Q: What is the target?

A: It is a short-chain dehydrogenase/reductase from Paenibacillus, possibly just one domain of it.

Q: These are the starting sequences.

Target: MTNPKIWFITDSSRGFGRALTEAALRKGDVVIATARNPKSLAGLVETYRDRIYPLALDVSDESAVSQAVEEAKSRYGCLDVVVNNAGYGDIAVRTGMLL

Minibinder, 88 residues: DKIIELLLELLEAIEEGDEEDYYENSEKLQKLLPEFIIRLVDILSGDIVEIPITGYSPRSVLRFFRKFFKENPELLRAFKRALRRAAQ

Backbone model:
Amino acid sequence: MTNPKIWFITDSSRGFGRALTEAALRKGDVVIATARNPKSLAGLVETYRDRIYPLALDVSDESAVSQAVEEAKSRYGCLDVVVNNAGYGDIAVRTGMLL
Amino acid sequence: DKIIELLLELLEAIEEGDEEDYYENSEKLQKLLPEFIIRLVDILSGDIVEIPITGYSPRSVLRFFRKFFKENPELLRAFKRALRRAAQ
Repeated sequence: MTNPKIWFITDSSRGFGRALTEAALRKGDVVIATARNPKSLAGLVETYRDRIYPLALDVSDESAVSQAVEEAKSRYGCLDVVVNNAGYGDIAVRTGMLL
Repeated sequence: DKIIELLLELLEAIEEGDEEDYYENSEKLQKLLPEFIIRLVDILSGDIVEIPITGYSPRSVLRFFRKFFKENPELLRAFKRALRRAAQ
């Protein structure tokens, strides 16, 4: 049995970030989807309900990104994939550890 | 599967550094990249993968994966095997 992966994707409301968010959700995974304005994710939230967690985030604010990652970890226990669309560091994160 | 064969072509282009077709046809990369990433993540076990996509740029994305697979040659081999099995 394959467990769903838990994704953290920055800038999920448009462009590549949205395309990847939709692909992960269609596969049955869980996505913490960030946007400056989470209302832009409302259609995905309506469709995917508890498999998407919309989160307001200004990705240029490194402190806010760190807080968002910790909130996601607290909510889901771990993260499997972090997609950094906004130039946040090249740091690899080990299983059970966050940025 | 037609999408799987295209993913194999993309992976081999990344490995060989033969990426120019994807720079000139960014629509092709845009269509393939989400599925490429989804399937790569499927073969990962135990480790978190950070994918640094600083603004959408074909060059930066391809450079990341080329470096990633050079640093993780066992993962490259496993991914090739997974895609080849899926293509049968």

What is the site like?

A: The binder's third helix lies against a hydrophobic patch formed by the target's Trp7, Phe16 and Leu20. A binder strand also pairs with the target backbone from Asp80 to Asn84. All structures and binding changes here are computed predictions, not laboratory measurements.

Q: Each round mutates the best binder so far, the parent sequence. What does Val49Leu do?

A: Val49, in the binder's strand, makes backbone hydrogen bonds with target Asp80 and Val82. Predicted binding is essentially unchanged, so the parent sequence stays. Leucine keeps those bonds, which probably explains the tolerance.

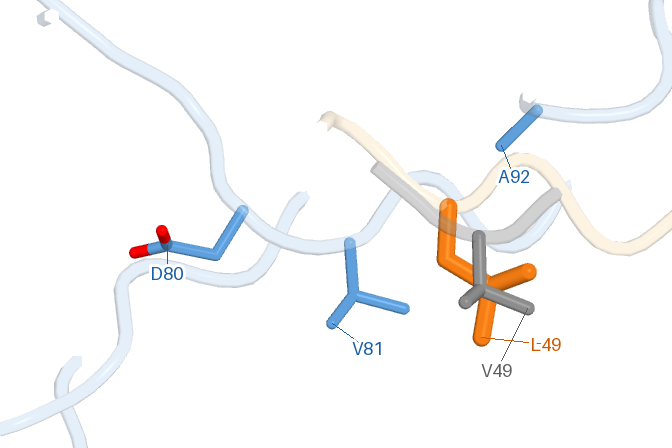
Val49Leu near target Asp80, Val81 and Ala92, with the old side chain gray, the new one orange and target residues blue. These views use one predicted model apiece and draw its polar contacts as dashes; some don't hold up in repeat predictions, and the text doesn't count them.

Q: What about Ile38Asn with Ile51Tyr?

A: Ile38, in the helix, rests against target Trp7, Ala23, Ala24 and Lys27, while Ile51 pairs with the backbone of target Val82 and Asn84. Predicted binding is greatly reduced, and no reliable pose emerges. Asparagine may sacrifice hydrophobic contact and tyrosine may crowd the strand, but their effects cannot be separated.

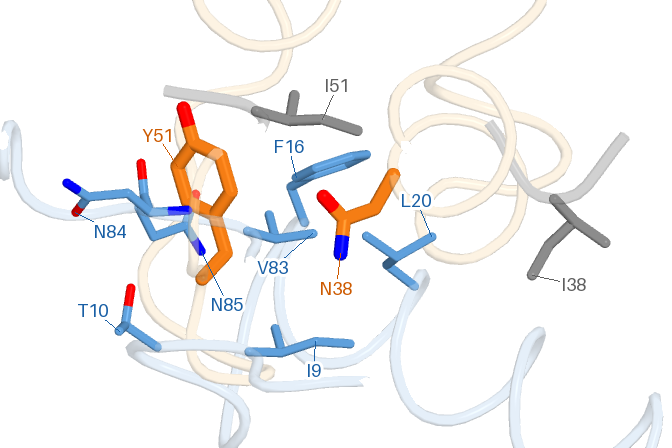
Ile38Asn and Ile51Tyr overlaid on the parent pose, near target Phe16, Leu20, Val83 and Asn84.

Q: And Ile37Glu?

A: Ile37 reaches from the helix to target Trp7, Phe16 and Leu20. This mutation sharply reduces predicted binding. The binder has no dependable placement, probably because burying a charge in that greasy patch is costly.

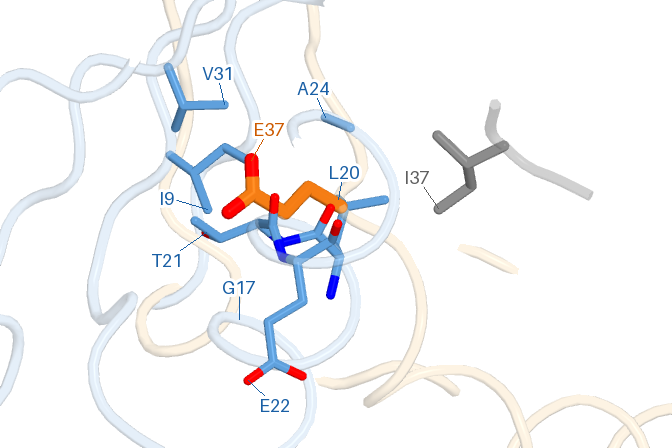
Ile37Glu overlaid on the parent pose, near target Ile9, Leu20 and Ala24.

Q: How do Glu50Leu and Tyr56Asp fare together?

A: Glu50, in the strand, touches target Ile91 and hydrogen-bonds to its backbone. Tyr56, in the following loop, leans on target Phe16. Predicted binding stays about level. Leu50 meets target Val82 and Ala92, while Asp56 sits near the like-charged target Asp11, so a gain may offset a penalty.

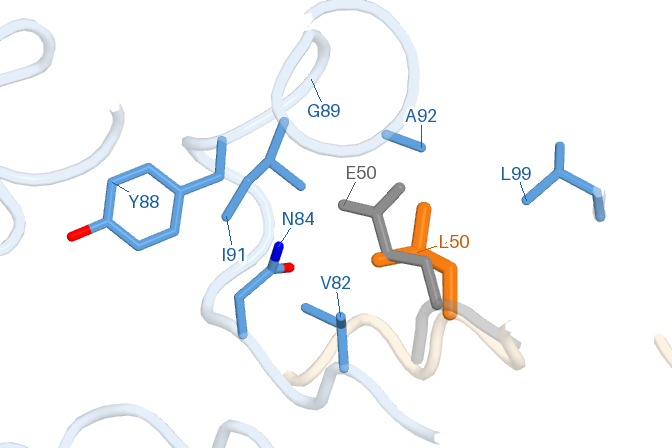
Glu50Leu with target Val82, Ile91 and Ala92.

Q: What happens with Ile37Met?

A: It replaces the isoleucine lying against target Trp7, Phe16 and Leu20, and predicted binding is about the same. The pose shifts, and methionine keeps Phe16 and Leu20 but loses Trp7. A flexible hydrophobic chain seems an adequate substitute in this parent sequence.

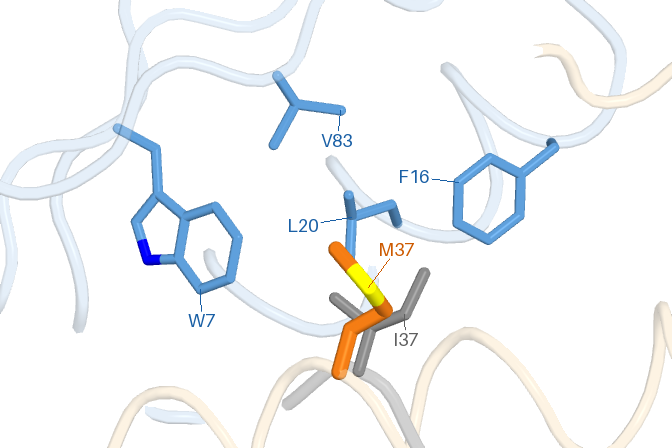
Ile37Met with target Trp7, Phe16, Leu20 and Val83.

Q: And Tyr56Gln?

A: Removing the ring that touches target Phe16 leaves predicted binding effectively unchanged. Gln56 contacts target Ala86, and binder Glu50 picks up target Ala92. The tyrosine therefore looks dispensable.

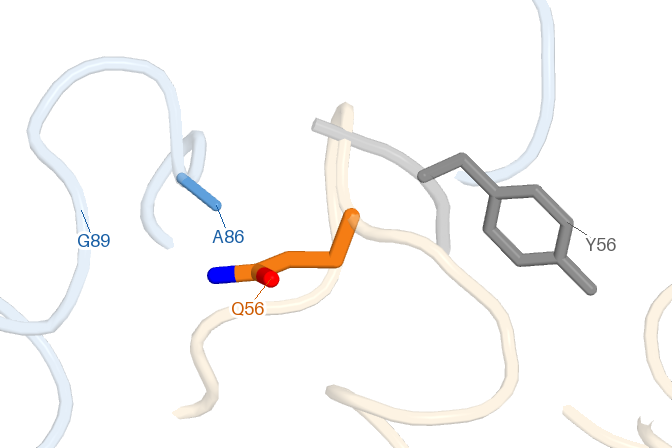
Tyr56Gln near target Ala86 and Gly89, with the parent overlaid on the new pose.

Q: What comes of Glu50Val with Tyr56Asn?

A: The old residues contact target Ile91 and Phe16, respectively. Predicted binding is improved, and both mutations enter the parent sequence. Val50 only grazes the target, but Asn56 hydrogen-bonds to the backbone of target Arg14 and Gly17 and sits against Gly15. Binder Val61 gains target Phe16, while binder Thr54 loses target Gly87. The short amide plausibly suits this exposed backbone, though the round isolates neither mutation.

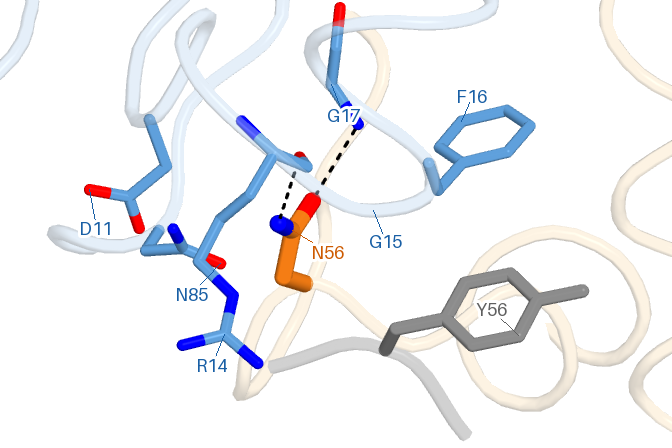
Tyr56Asn near target Arg14, Gly15 and Gly17, with the earlier binder overlaid on the new pose.

Q: What about Pro34Asp with Ile37Pro?

A: Both helix positions touch target Phe16 and Leu20, with Pro34 also reaching Ala19 and Ile37 reaching Trp7. There is a large reduction in predicted binding, with no trustworthy pose. A charge beside the hydrophobic patch, a new proline disrupting the helix, or both could be responsible.

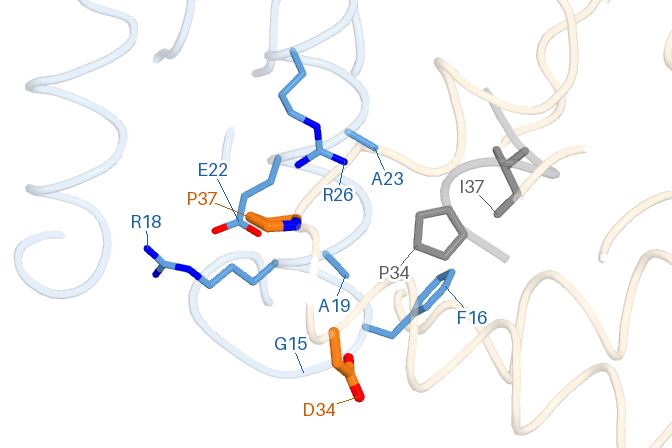
Pro34Asp and Ile37Pro overlaid on the parent pose, near target Phe16, Ala19 and Ala23.

Q: And Leu44Asp with Asn56His?

A: Leu44, late in the helix, has no consistent target contact in this parent sequence, while Asn56 bonds to target Arg14 and Gly17. Predicted binding is severely reduced, and the binder's placement is uncertain. Histidine may break those bonds, and aspartate may destabilize the binder's helix.

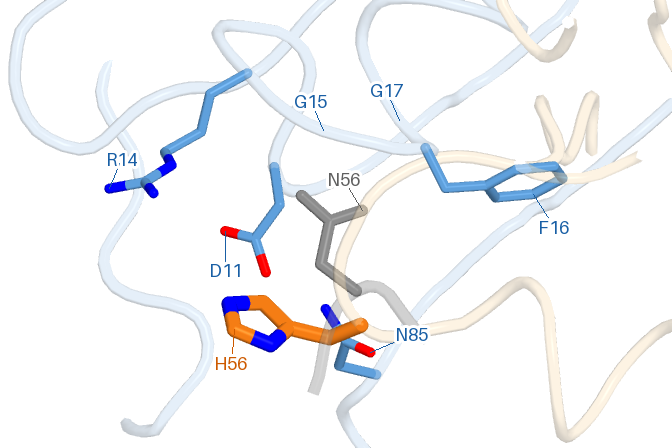
Asn56His overlaid on the parent pose, near target Arg14, Gly15 and Gly17.

Q: How does Ile37Leu with Asp47Lys do?

A: Ile37 covers target Trp7, Phe16 and Leu20, and Asp47, in the loop before the strand, forms a salt bridge with target Arg94. The pair reduces predicted binding. Leu37 retains only Leu20, and Lys47 loses the bridge and merely brushes target Asp80. Either the altered branching or the charge reversal could account for it.

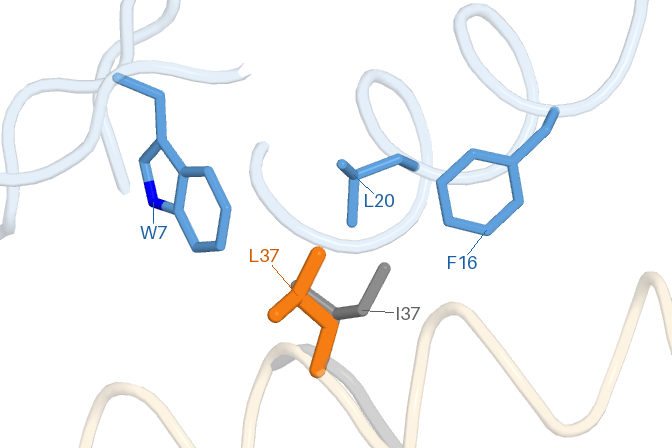
Ile37Leu with target Trp7, Phe16 and Leu20.

Q: What if Ile37Met is combined with Asn56Asp?

A: Ile37 sits on the hydrophobic patch, and Asn56 bonds to the target backbone. Predicted binding is greatly reduced, with no convincing pose. Methionine is tolerated in the starting design, so suspicion falls on aspartate, which lacks asparagine's hydrogen-bond donor and may repel target Asp11. Its earlier, harmless appearance replaces tyrosine, with no such bonds to lose. A joint effect remains possible.

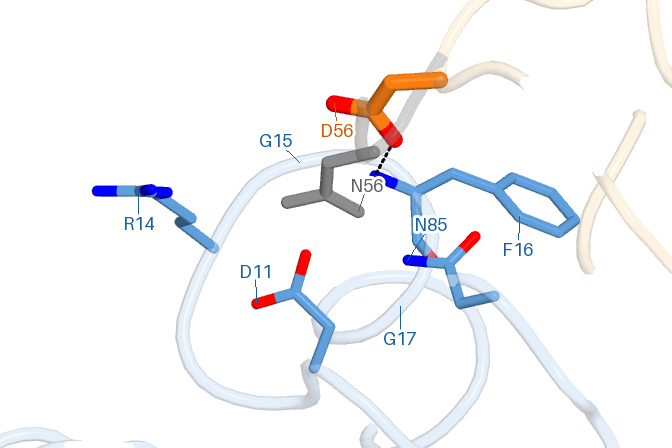
Asn56Asp with target Asp11, Arg14 and Gly17.

Q: And Ile48Tyr with Asn56Leu?

A: Loop residue Ile48 touches target Leu79, and Asn56 engages target Arg14, Gly15 and Gly17. Predicted binding is reduced. In a shifted pose, Tyr48 meets target Asp80 and Met97, while Leu56 finds no stable partner. Binder Thr54 gains bonds to target Asn85, but binder Val49 loses its bond to Asp80, and binder Pro58 and Val61 leave target Phe16. Leucine's inability to form side-chain hydrogen bonds may contribute.

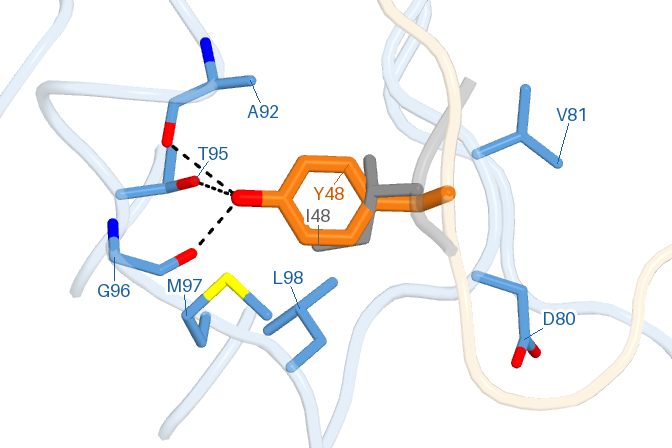
Ile48Tyr with target Asp80, Thr95 and Met97.

Q: What does Asn56His do alone?

A: It removes the amide bonded to target Arg14 and Gly17, and predicted binding is reduced. Histidine only skims target Asp11 and Asn85, the pose moves, and binder Pro58 and Val61 again lose target Phe16. This suggests that asparagine itself matters, and that Leu44Asp adds to the larger loss when paired with this mutation.

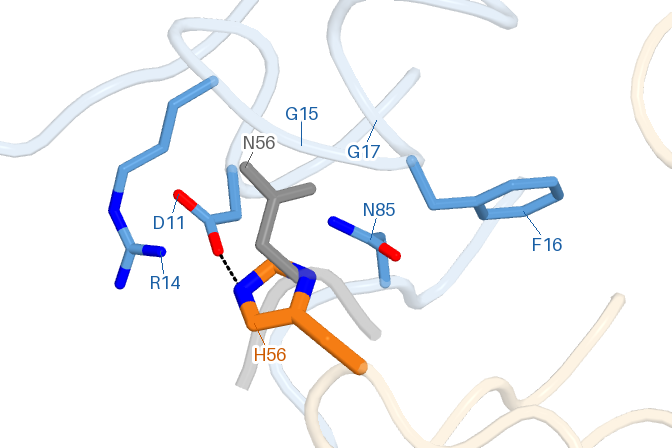
Asn56His with target Asp11, Arg14, Gly17 and Asn85.

Q: What about Glu35Gln with Thr54Ile?

A: Glu35, in the helix, has no persistent target contact, and loop residue Thr54 lightly touches target Asn85. No real change in predicted binding follows. The pose shifts, Gln35 grazes target Ala23, and Ile54 meets target Ala86, while binder Ile53 loses Asn85. Both mutated positions seem peripheral.

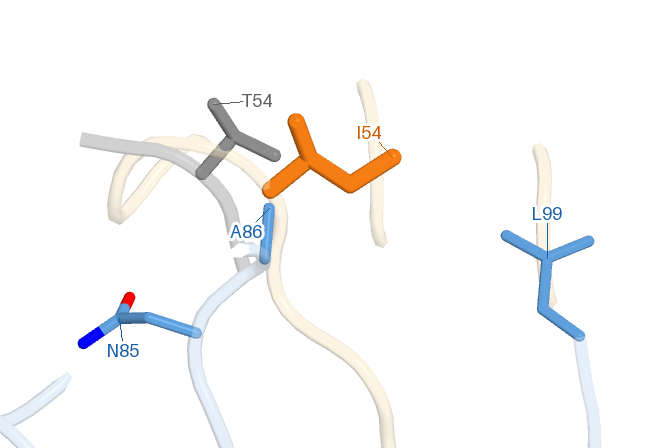
Thr54Ile with target Asn85, Ala86 and Leu99.

Q: And Val41Ser?

A: Val41, in the helix, nestles among target Lys5, Trp7 and Val81. Serine reduces predicted binding. It keeps Trp7 and makes a backbone hydrogen bond to Lys5, but loses Val81. As the pose shifts, binder Asn56 loses its bonds to target Arg14 and Gly17. Valine's hydrophobic bulk may help align distant parts of the interface.

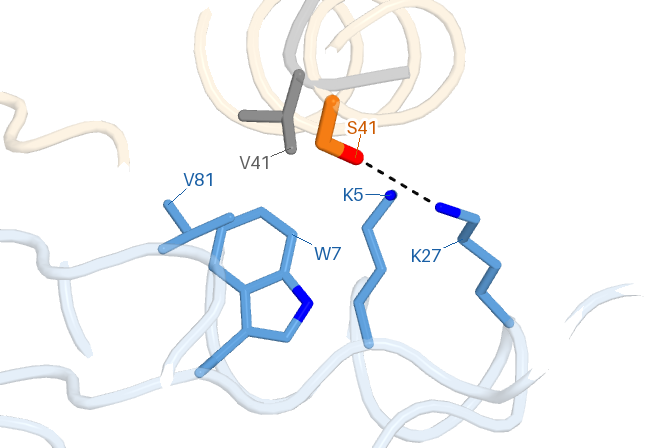
Val41Ser with target Lys5, Trp7 and Val81.

Q: What happens with Gln30Asn?

A: Gln30, in the third helix, lies against target Gly15. Predicted binding is improved, so Asn30 joins the parent sequence. It makes only faint contact with target Phe16 and Ala19, and the contacts do not explain the gain.

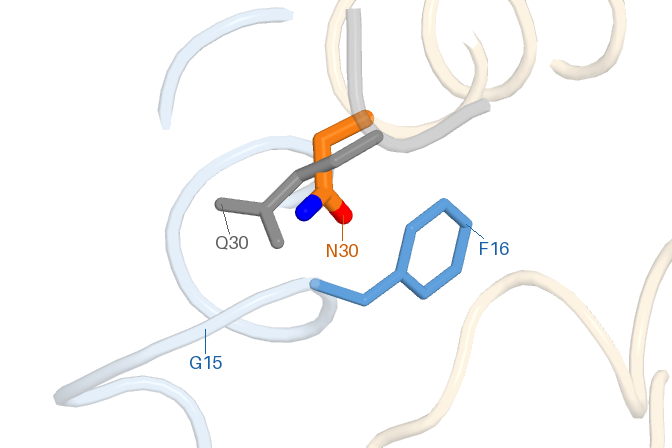
Gln30Asn with target Gly15 and Phe16.

Q: How do Ile48Arg and Ile51Val fare?

A: Ile48 now just brushes target Leu79, Asp80 and Thr95. Ile51 pairs with target Val82 and Asn84 and rests on Val83. Predicted binding is strongly reduced. Both new residues make only glancing contacts in a shifted pose, and the backbone pairing at binder positions 49 and 51 disappears, although binder Asp42 gains a salt bridge with target Lys5. The smaller valine may seat the strand poorly, but arginine could also displace it.

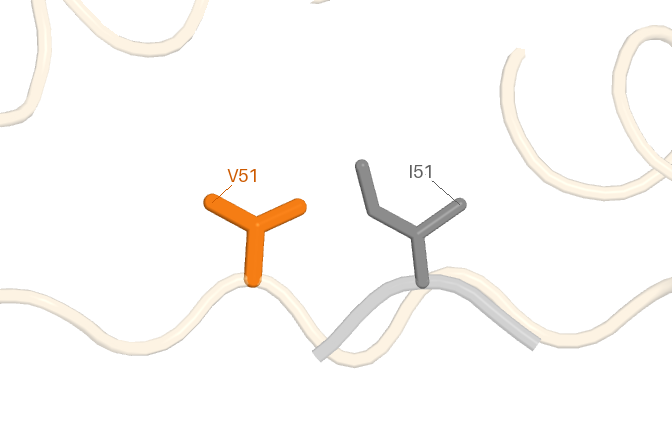
Ile51Val with the parent overlaid on the new pose and no target residue near enough to draw.

Q: And Asn30Gln with Val41Ala?

A: Asn30 lightly touches target Phe16 and Ala19, while Val41 contacts target Lys5 and Val81. Together the mutations greatly reduce predicted binding. Gln30 has no lasting contact, Ala41 touches target Lys5 and Trp7 but not Val81, and binder Pro58 leaves Phe16. Both probably contribute, since one undoes a gain and the other, like serine, shrinks position 41.

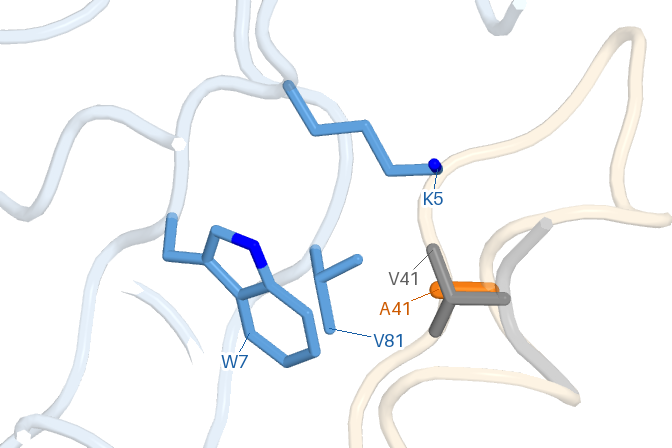
Val41Ala with target Lys5, Trp7 and Val81.

Q: Which design comes out best overall?

A: It is the one carrying Gln30Asn, Glu50Val and Tyr56Asn. Its predicted binding is greatly improved over the start, and its interface is modelled with confidence.

Final sequence: DKIIELLLELLEAIEEGDEEDYYENSEKLNKLLPEFIIRLVDILSGDIVVIPITGNSPRSVLRFFRKFFKENPELLRAFKRALRRAAQ

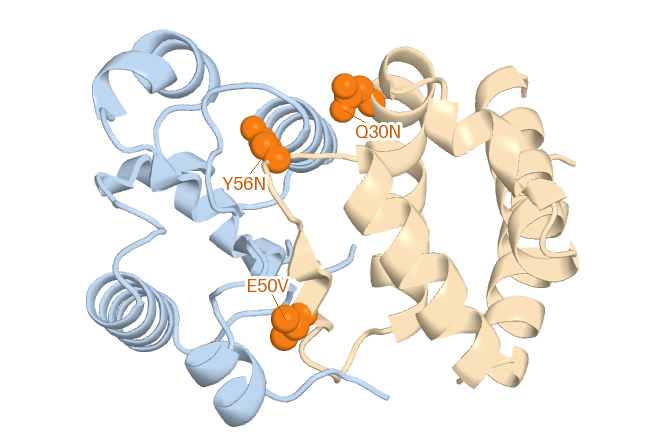
The final complex, with the target pale blue, the binder pale orange and the side chains changed by Gln30Asn, Glu50Val and Tyr56Asn as orange spheres.

Q: What does this target want from a binder?

A: The predictions favor a hydrophobic helix face, made of Leu33, Pro34, Ile37, Ile38 and Val41, over the target's Trp7, Phe16, Leu20 and Val81. Binder Pro58 and Val61 add cover on Phe16. At the edge, binder Glu35 and Asp42 form salt bridges with target Arg26 and Lys27, though Glu35 appears replaceable.

They also favor a strand whose hydrophobic Val49, Ile51 and Ile53 pair with the target backbone from Asp80 to Ala86. After it, asparagine at binder position 56 offers a small, neutral amide to the backbone of target Arg14 and Gly17. Asparagine is also preferred to glutamine at binder position 30, for unclear reasons.

Binder positions 49, 50 and 54 show some latitude. The predictions argue against a negative charge at 37, a smaller side chain at 41, and replacing Asn56. On the less certain evidence of paired mutations, they also disfavor polar residues at 34, 38 or 44, proline at 37, reversing the charge of Asp47, and resizing Ile51.